# Designing a nanobody against ZapA

Target, the cell division protein ZapA from Alphaproteobacteria: MAKVNITINGRRYALGCDDGEEERLSVLGQKLDNRIKDLANQFGQIGDLRLLVMAGITMMDELEDTDNLVEQKAERLAADVRRASEDAVNAARRQQSEASKTLLGAAKRIQSIANKIDRAQ

Starting nanobody (VHH), the binder: QVQLVESGGGLVQAGGSLRLSCGASGTNLSLFGMGWYRQASGKQRELVASIGFFGIMIYADSVKGRFTISRDNAKNTVYLQMNSLKPEDTAVYYCKARSVFGASGSDYWGQGTQVTVSS

This is the structural model for those sequences.
Amino acid sequence: MAKVNITINGRRYALGCDDGEEERLSVLGQKLDNRIKDLANQFGQIGDLRLLVMAGITMMDELEDTDNLVEQKAERLAADVRRASEDAVNAARRQQSEASKTLLGAAKRIQSIANKIDRAQ
Amino acid sequence: QVQLVESGGGLVQAGGSLRLSCGASGTNLSLFGMGWYRQASGKQRELVASIGFFGIMIYADSVKGRFTISRDNAKNTVYLQMNSLKPEDTAVYYCKARSVFGASGSDYWGQGTQVTVSS
Repeated sequence: MAKVNITINGRRYALGCDDGEEERLSVLGQKLDNRIKDLANQFGQIGDLRLLVMAGITMMDELEDTDNLVEQKAERLAADVRRASEDAVNAARRQQSEASKTLLGAAKRIQSIANKIDRAQ
Repeated sequence: QVQLVESGGGLVQAGGSLRLSCGASGTNLSLFGMGWYRQASGKQRELVASIGFFGIMIYADSVKGRFTISRDNAKNTVYLQMNSLKPEDTAVYYCKARSVFGASGSDYWGQGTQVTVSS
């Protein structure tokens, strides 16, 4: 059982964490502090709570872009599967059509030979 | 009124490079999350790259390592550097600005710029 102090916009917070997680939590705290400083630079020192709420909302907004990319990848994969299936069906239809043409041609040749035999007689 | 104008599109050979620019009037782009989207003929518009208010950059897998989004706040402009272009990159490219905290709370889109990559 361990404890880490992080500083957010000049105010210290003591957080509990699992043993071995101290450095990770400290790094995350520094990243959050940097983002709070960015918001303060843009919008002023409008209060720690308001700055933290804005940081949270901004992070949630940026997560939506990540979600959009996941959906785009899933849609592209689904489209690829549909296209491959359609290509397979079309290839099978072409193969069937070629077989039908070959059979029809053979039937016409047989009929032609039969007609020639009848005429000779 | 916020207006976004894309530029830098055109015809380029496969393997070539283009740099798209998105300039804004009526607002300061540093207050927005910015993104580049593209729409190929007959397909849905898709996110290509974004740069958040905090400067976090996100890329679609299809463009990672080839495209770079950047922001120049002094010029009020967002860029998309496109290297190693492929015919699959052919699309109309749109710039988008998203306001999280502004009075409008609206998304803004440019009119688009055509990028055509020939083989």

## The site

The site was a helical surface with a largely hydrophobic patch (L39, F43, M54, I57, T58), an acidic stretch (D61, E62, D65) and a flank carrying L69, Q72 and K73. The nanobody's CDR2 and CDR3 loops lay across the patch and the acids, while its framework met the flank.

All structures and outcomes were computed, not measured: each effect came from comparing predicted complexes. Every candidate was built on the best design so far, called the baseline. Residues are numbered sequentially along each chain, not by an antibody scheme, and all changes were to the binder.

## CDR2 and the helical face

Predicted affinity for the first candidate, S50G with I58V and F101R, went down. In the baseline, binder S50 hydrogen-bonded to target D65, binder I58 rested against target L69, and binder F101 covered target F43, M54 and I57. The candidate could not be placed reliably on ZapA. Putting a charge on that hydrophobic patch was a plausible cost, as was losing the serine hydroxyl.

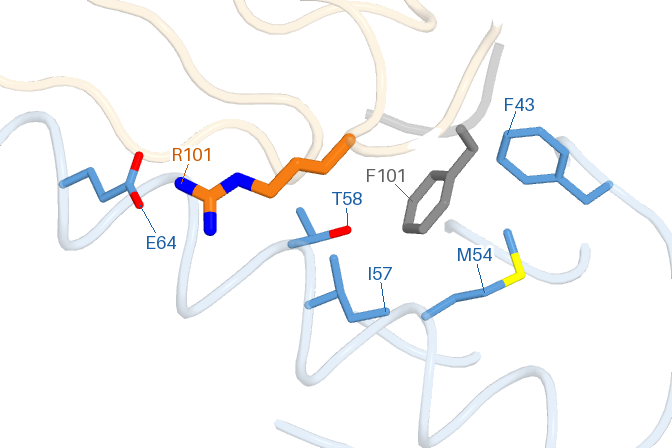
F101R, overlaid on the baseline pose, near target F43, M54 and I57, with the old side chain gray, the new one orange and target residues blue. Here and below, any dashes link polar atoms that lie close in one sampled model; some don't hold up in repeat predictions, and the text doesn't count them.

The thing to know about S50T, F53I and I56N was that together they weakened the predicted interaction. Binder F53 had lain against target L39, Q42 and T58, while binder I56 only grazed target R35 and E62. No dependable binding arrangement emerged, so the loss could not be traced to the smaller residue at 53, the polar one at 56 or the added methyl at 50.

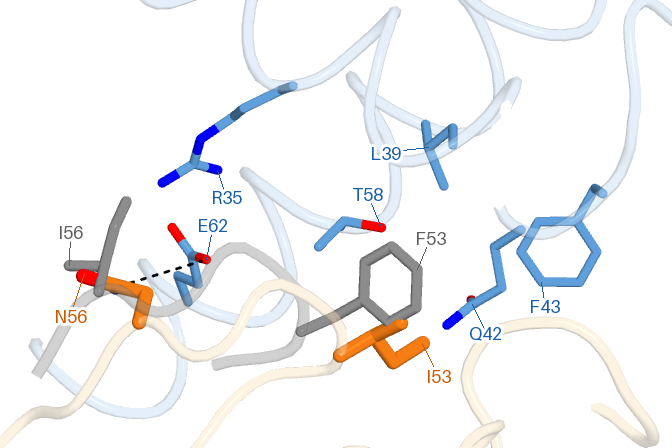
F53I and I56N with target R35, L39, Q42, T58 and E62.

With G52N, I56N and I58H in place, predicted binding fell. Binder G52 had sat just within reach of target E62, and the two isoleucines had offered nonpolar surface, notably I58 to target L69. The modelled complex was too uncertain to read. Polar side chains are costly to bury without partners, which may have mattered here.

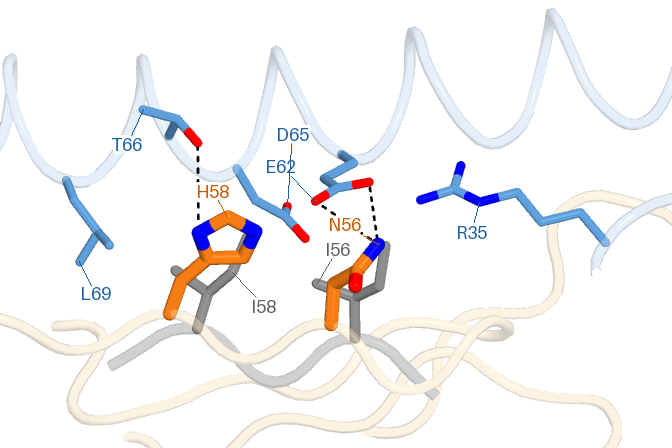
I58H and I56N with target R35, E62, D65 and L69.

Modelled affinity for the S30F, F54I and R98D candidate dropped. Binder S30 had only skimmed target Q42, but binder F54 had nestled among target R35, L39, A55, T58, M59 and E62, and binder R98 had formed salt bridges with target D61 and D65. No trustworthy placement was found. The charge reversal at 98 was the clearest suspect, since it would set an acid against acids.

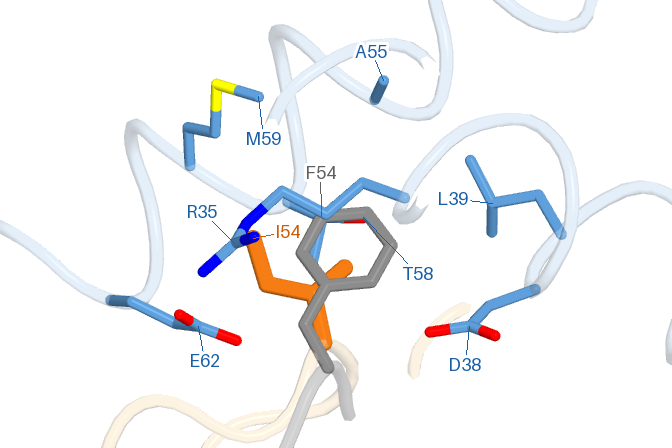
F54I, overlaid on the baseline pose, among target R35, L39, A55, T58, M59 and E62.

Together, I56V and I58A strengthened the predicted interaction. Binder V56 settled against target E62, which the isoleucine had only brushed, while binder A58 largely gave up the contact with target L69. Shorter side chains may have let CDR2 sit more comfortably against the helix. This candidate became the baseline.

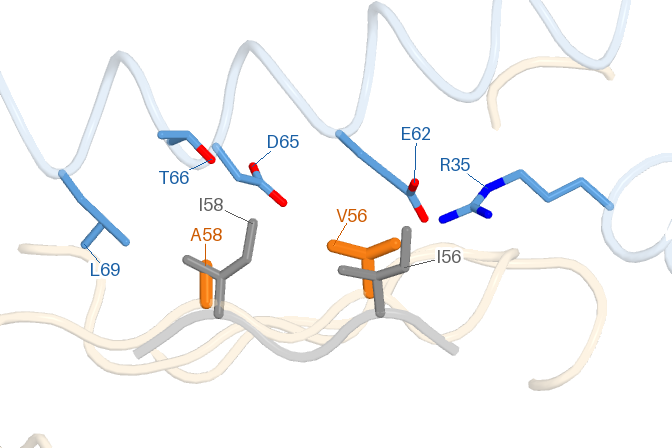
I58A and I56V with target E62, D65 and L69.

With F54V and V56S in place, computed binding declined. The pair removed the broad ring contact of binder F54 around target L39 and T58, and made the residue resting on target E62 smaller and polar. The candidate had no convincing pose. Losing nonpolar surface at both positions at once may have been too much for this version of the loop.

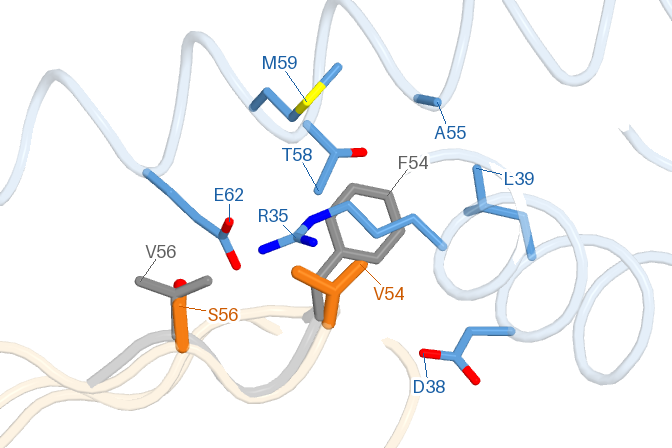
F54V and V56S, overlaid on the baseline pose, near target L39, T58 and E62.

Predicted affinity for the G55N and F101M candidate stayed about the same. Binder N55 made only glancing contact with target E62, as the glycine had. Binder M101 kept target F43 and M54 but lost I57, suggesting that a flexible hydrophobic chain could do much of the ring's work. Neither change was carried forward.

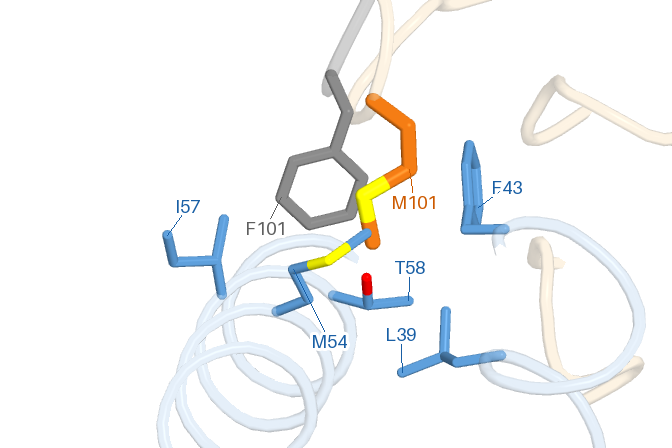
F101M with target F43, M54 and I57.

The G52E and F53Y pair greatly weakened the modelled interaction, and the binder's position became uncertain. Glutamate at 52 would bring a negative charge next to target E62, where glycine had brought none. Tyrosine would add a hydroxyl to the ring that had lain on target L39, Q42 and T58. Repulsion was a likely explanation, though the changes were not separated.

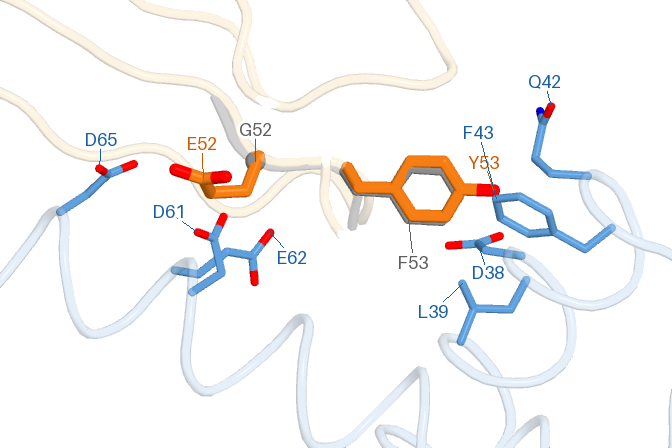
F53Y and G52E, overlaid on the baseline pose, near target L39, Q42, D61, E62 and D65.

With G52S, F53V and F54V in place, predicted binding rose. Binder S52 fitted against target E62 and hydrogen-bonded to it, whereas the backbone bonds from positions 53 and 54 to that glutamate disappeared. Binder V53 made a backbone hydrogen bond to target Q42 instead, and binder V54 lay against target D38 and L39. Elsewhere, binder L31, L47 and F101 gained contact with target F43, N68 and T58 respectively, while binder V100 eased away from target D61.

F54V had already appeared in a losing candidate, so its value seemed to depend on its neighbours. The loop apparently reseated as a unit, and all three changes entered the baseline.

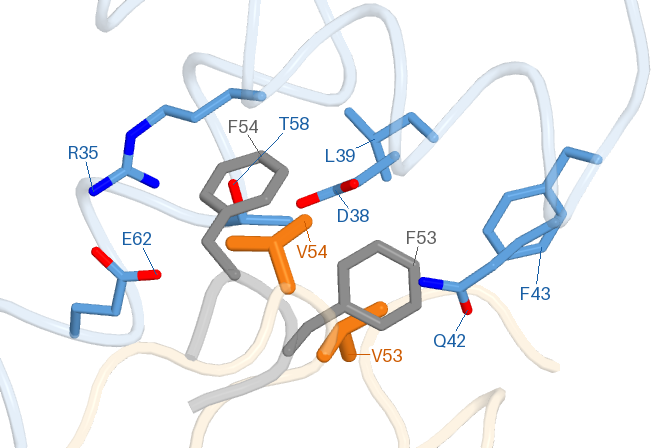
F54V and F53V with target D38, L39, Q42, T58 and E62.

## CDR3, the acids and the hydrophobic patch

Predicted affinity for the R98Q and V100L candidate went down sharply, and no reliable complex was obtained. Glutamine could not reproduce the salt bridges from binder R98 to target D61 and D65, and leucine added bulk where binder V100 had lightly met target I57 and D61. As with R98D, losing the positive charge was the probable cause, although neither change was tried alone.

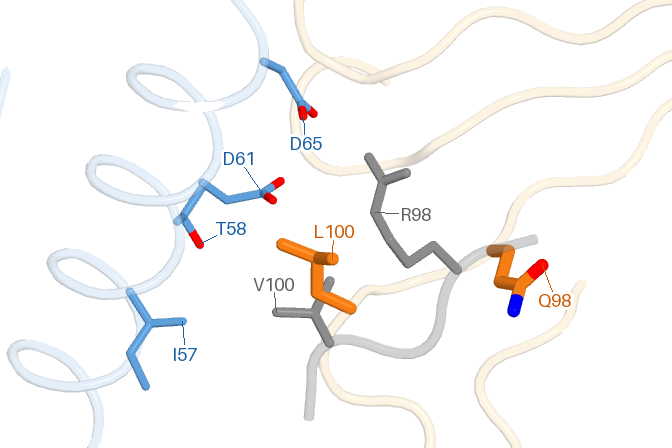
V100L and R98Q with target I57, D61 and D65.

The thing to know about S52N, Y59F and F101Y was that they severely weakened the predicted interaction. Binder S52 had bonded to target E62, binder Y59 had been marginal to target L69, and binder F101 had covered target F43, M54, I57 and T58. The new arrangement was too doubtful to interpret. Asparagine may have been too large for position 52, or the tyrosine hydroxyl unwelcome on the hydrophobic patch.

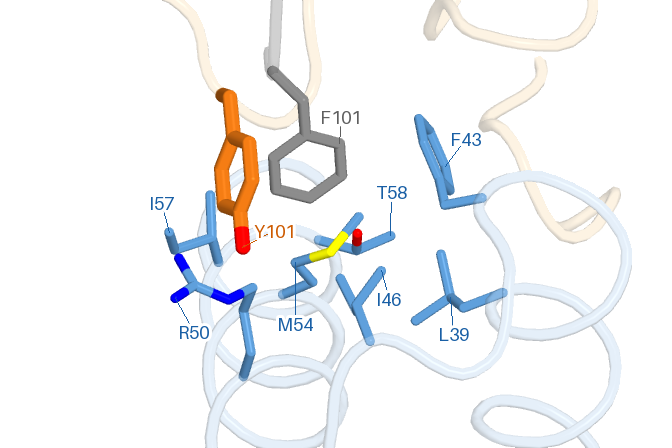
F101Y with target F43, M54, I57 and T58.

## CDR1 and the margins of the interface

With S30R and L31G in place, modelled binding improved. Binder R30 remained only loosely associated with target Q42, and binder G31 merely skimmed target Q42 and F43, where the leucine had pressed against F43. These contacts did not explain the gain; glycine may have allowed CDR1 a different shape. Both changes joined the baseline.

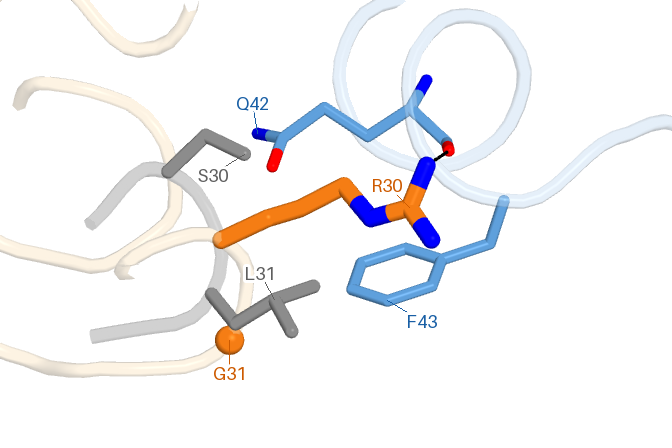
L31G and S30R with target Q42 and F43.

Computed affinity for the R30H, V54I and V56I candidate decreased. Binder H30 grazed target F43 instead of Q42. Binder I54 added target R35 to its contacts with D38 and L39, and binder I56 stayed on target E62. Binder V53 also reached target F43, and binder R38 no longer sat near the like-charged target R76. The contacts therefore gave no clear reason for the loss, although the return to isoleucine at 56 partly undid an earlier favourable pair.

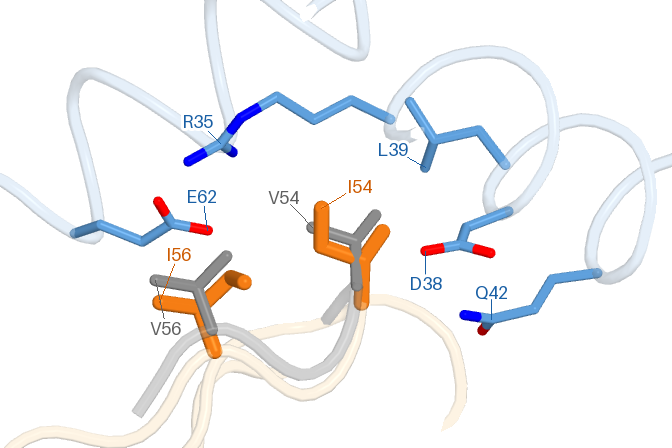
V54I and V56I with target R35, D38, L39 and E62.

The A103P and S104D pair left the predicted interaction essentially alone. Neither CDR3 position made steady contact with ZapA before or after, which probably explained why a rigid proline and a new charge were tolerated. The baseline was kept.

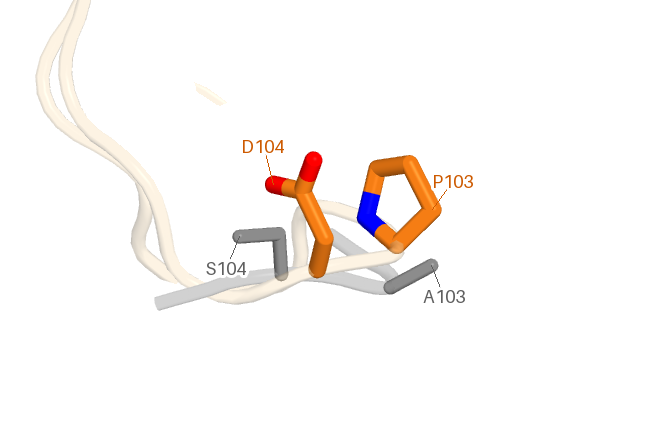
A103P and S104D, with no target residue close enough to be drawn.

With S50H and Y59R in place, predicted binding fell. Binder H50 kept the serine's hydrogen bond and close contact with target D65, and binder R59 stayed at the fringe of target L69. However, framework residue L47 of the binder lost its contact with target D65. The larger histidine may have crowded this corner despite preserving the bond.

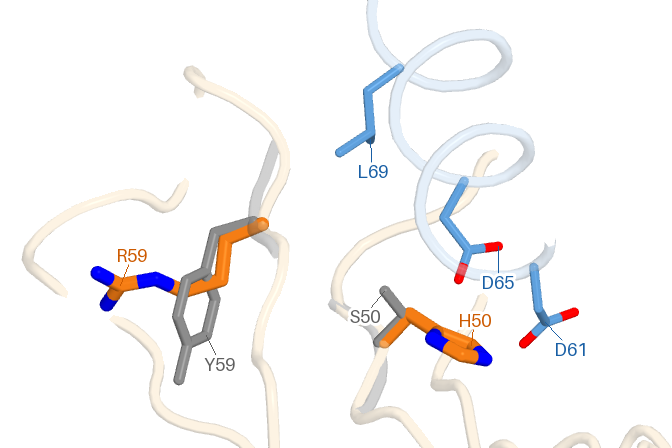
S50H and Y59R with target D61, D65 and L69.

Predicted affinity for the G33R and V53I candidate went down. Binder G33 had scarcely reached target D61, whereas R33 formed salt bridges with target D61, E64 and D65. Binder R98 lost its own bridges to D61 and D65 and paired with target E64 instead. Binder I53 added target L39 to the valine's contacts with Q42 and T58, while binder F101 lost target T58. The new arginine seemed to compete with R98 for the same acids.

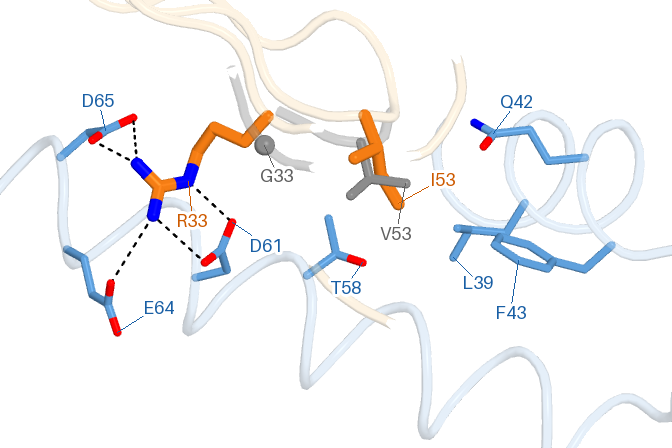
V53I and G33R with target L39, Q42, T58, D61, E64 and D65.

The thing to know about S104D and D107E was that they made little difference to the modelled interaction. Both CDR3 positions stayed clear of ZapA, so the added charge and the longer acid had no steady partner to attract or repel. Neither was retained.

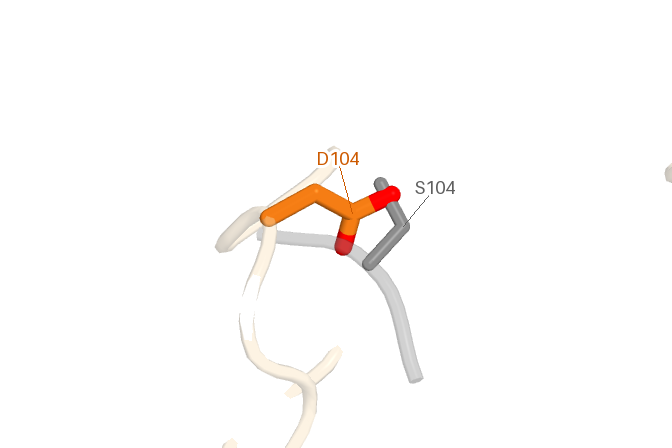
S104D, with no target residue near enough to appear.

With N28S and G102S in place, computed binding stayed about level. Position 28 in CDR1 and position 102 in CDR3 had no lasting target contact in either form, so the new hydroxyls apparently added nothing at the interface. The baseline stood.

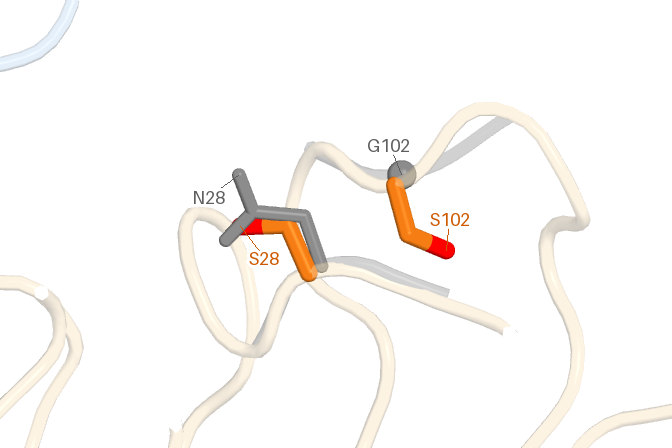
N28S and G102S, with no target residue within drawing range.

Predicted affinity for the L29I and G102S candidate was much the same. Exchanging leucine for its isomer preserved the hydrophobic character of binder position 29, which, like 102, stayed out of steady contact with ZapA. These changes were also dropped.

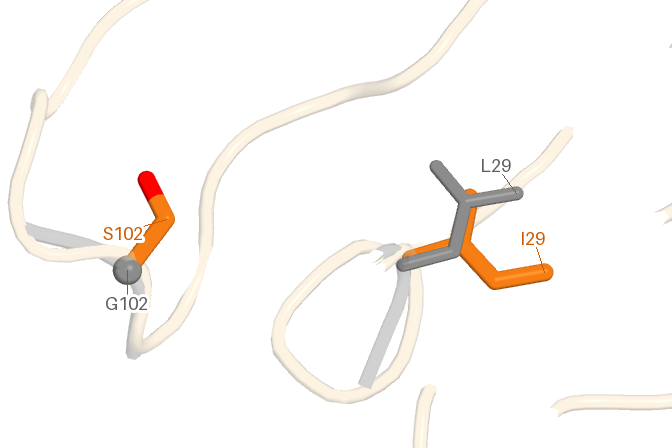
L29I and G102S, with no target residue nearby to show.

## The interface as a whole

The best design was the baseline established by S30R and L31G, which also carried G52S, F53V, F54V, I56V and I58A. It was predicted to bind far better than the starting nanobody, with moderate confidence in the modelled interface.

Final sequence: QVQLVESGGGLVQAGGSLRLSCGASGTNLRGFGMGWYRQASGKQRELVASISVVGVMAYADSVKGRFTISRDNAKNTVYLQMNSLKPEDTAVYYCKARSVFGASGSDYWGQGTQVTVSS

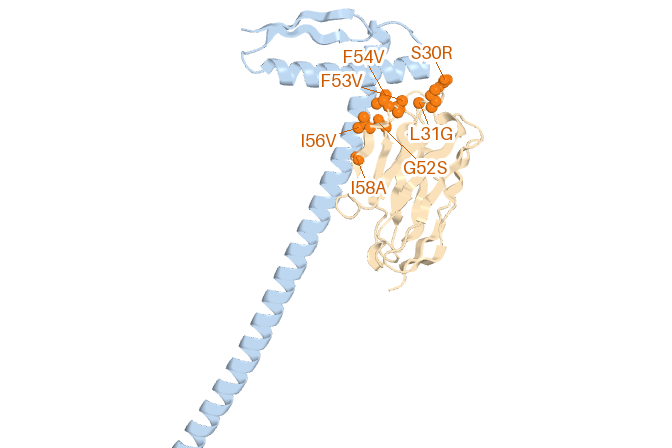
The whole final complex, with the target pale blue, the binder pale orange and side chains that differ from the start as orange spheres.

Since changes came in groups, the lessons for single positions remained inferences. At the acidic stretch, the predictions favored a positive side chain at binder 98 for target D61 and D65, and small hydroxyl-bearing residues at 50 and 52 for target D65 and E62. On the hydrophobic patch, they favored a nonpolar side chain at binder 101, with methionine a tolerated alternative to phenylalanine.

The rest of the preferred CDR2 was compact: valines at 53 and 54, alongside S52, met target D38, L39, Q42 and T58, with valine at 56 on target E62 and alanine at 58. In CDR1, arginine at 30 with glycine at 31 was favored for unclear reasons. The unchanged framework held the flank, with binder L47 against target D65, N68 and L69, binder E46 paired with target R76, and binder D61 with target K73.

The predictions argued against acids facing the acidic stretch, removing the charge at 98, a rival arginine at 33, polar or charged groups at 101, and added bulk in the compact CDR2.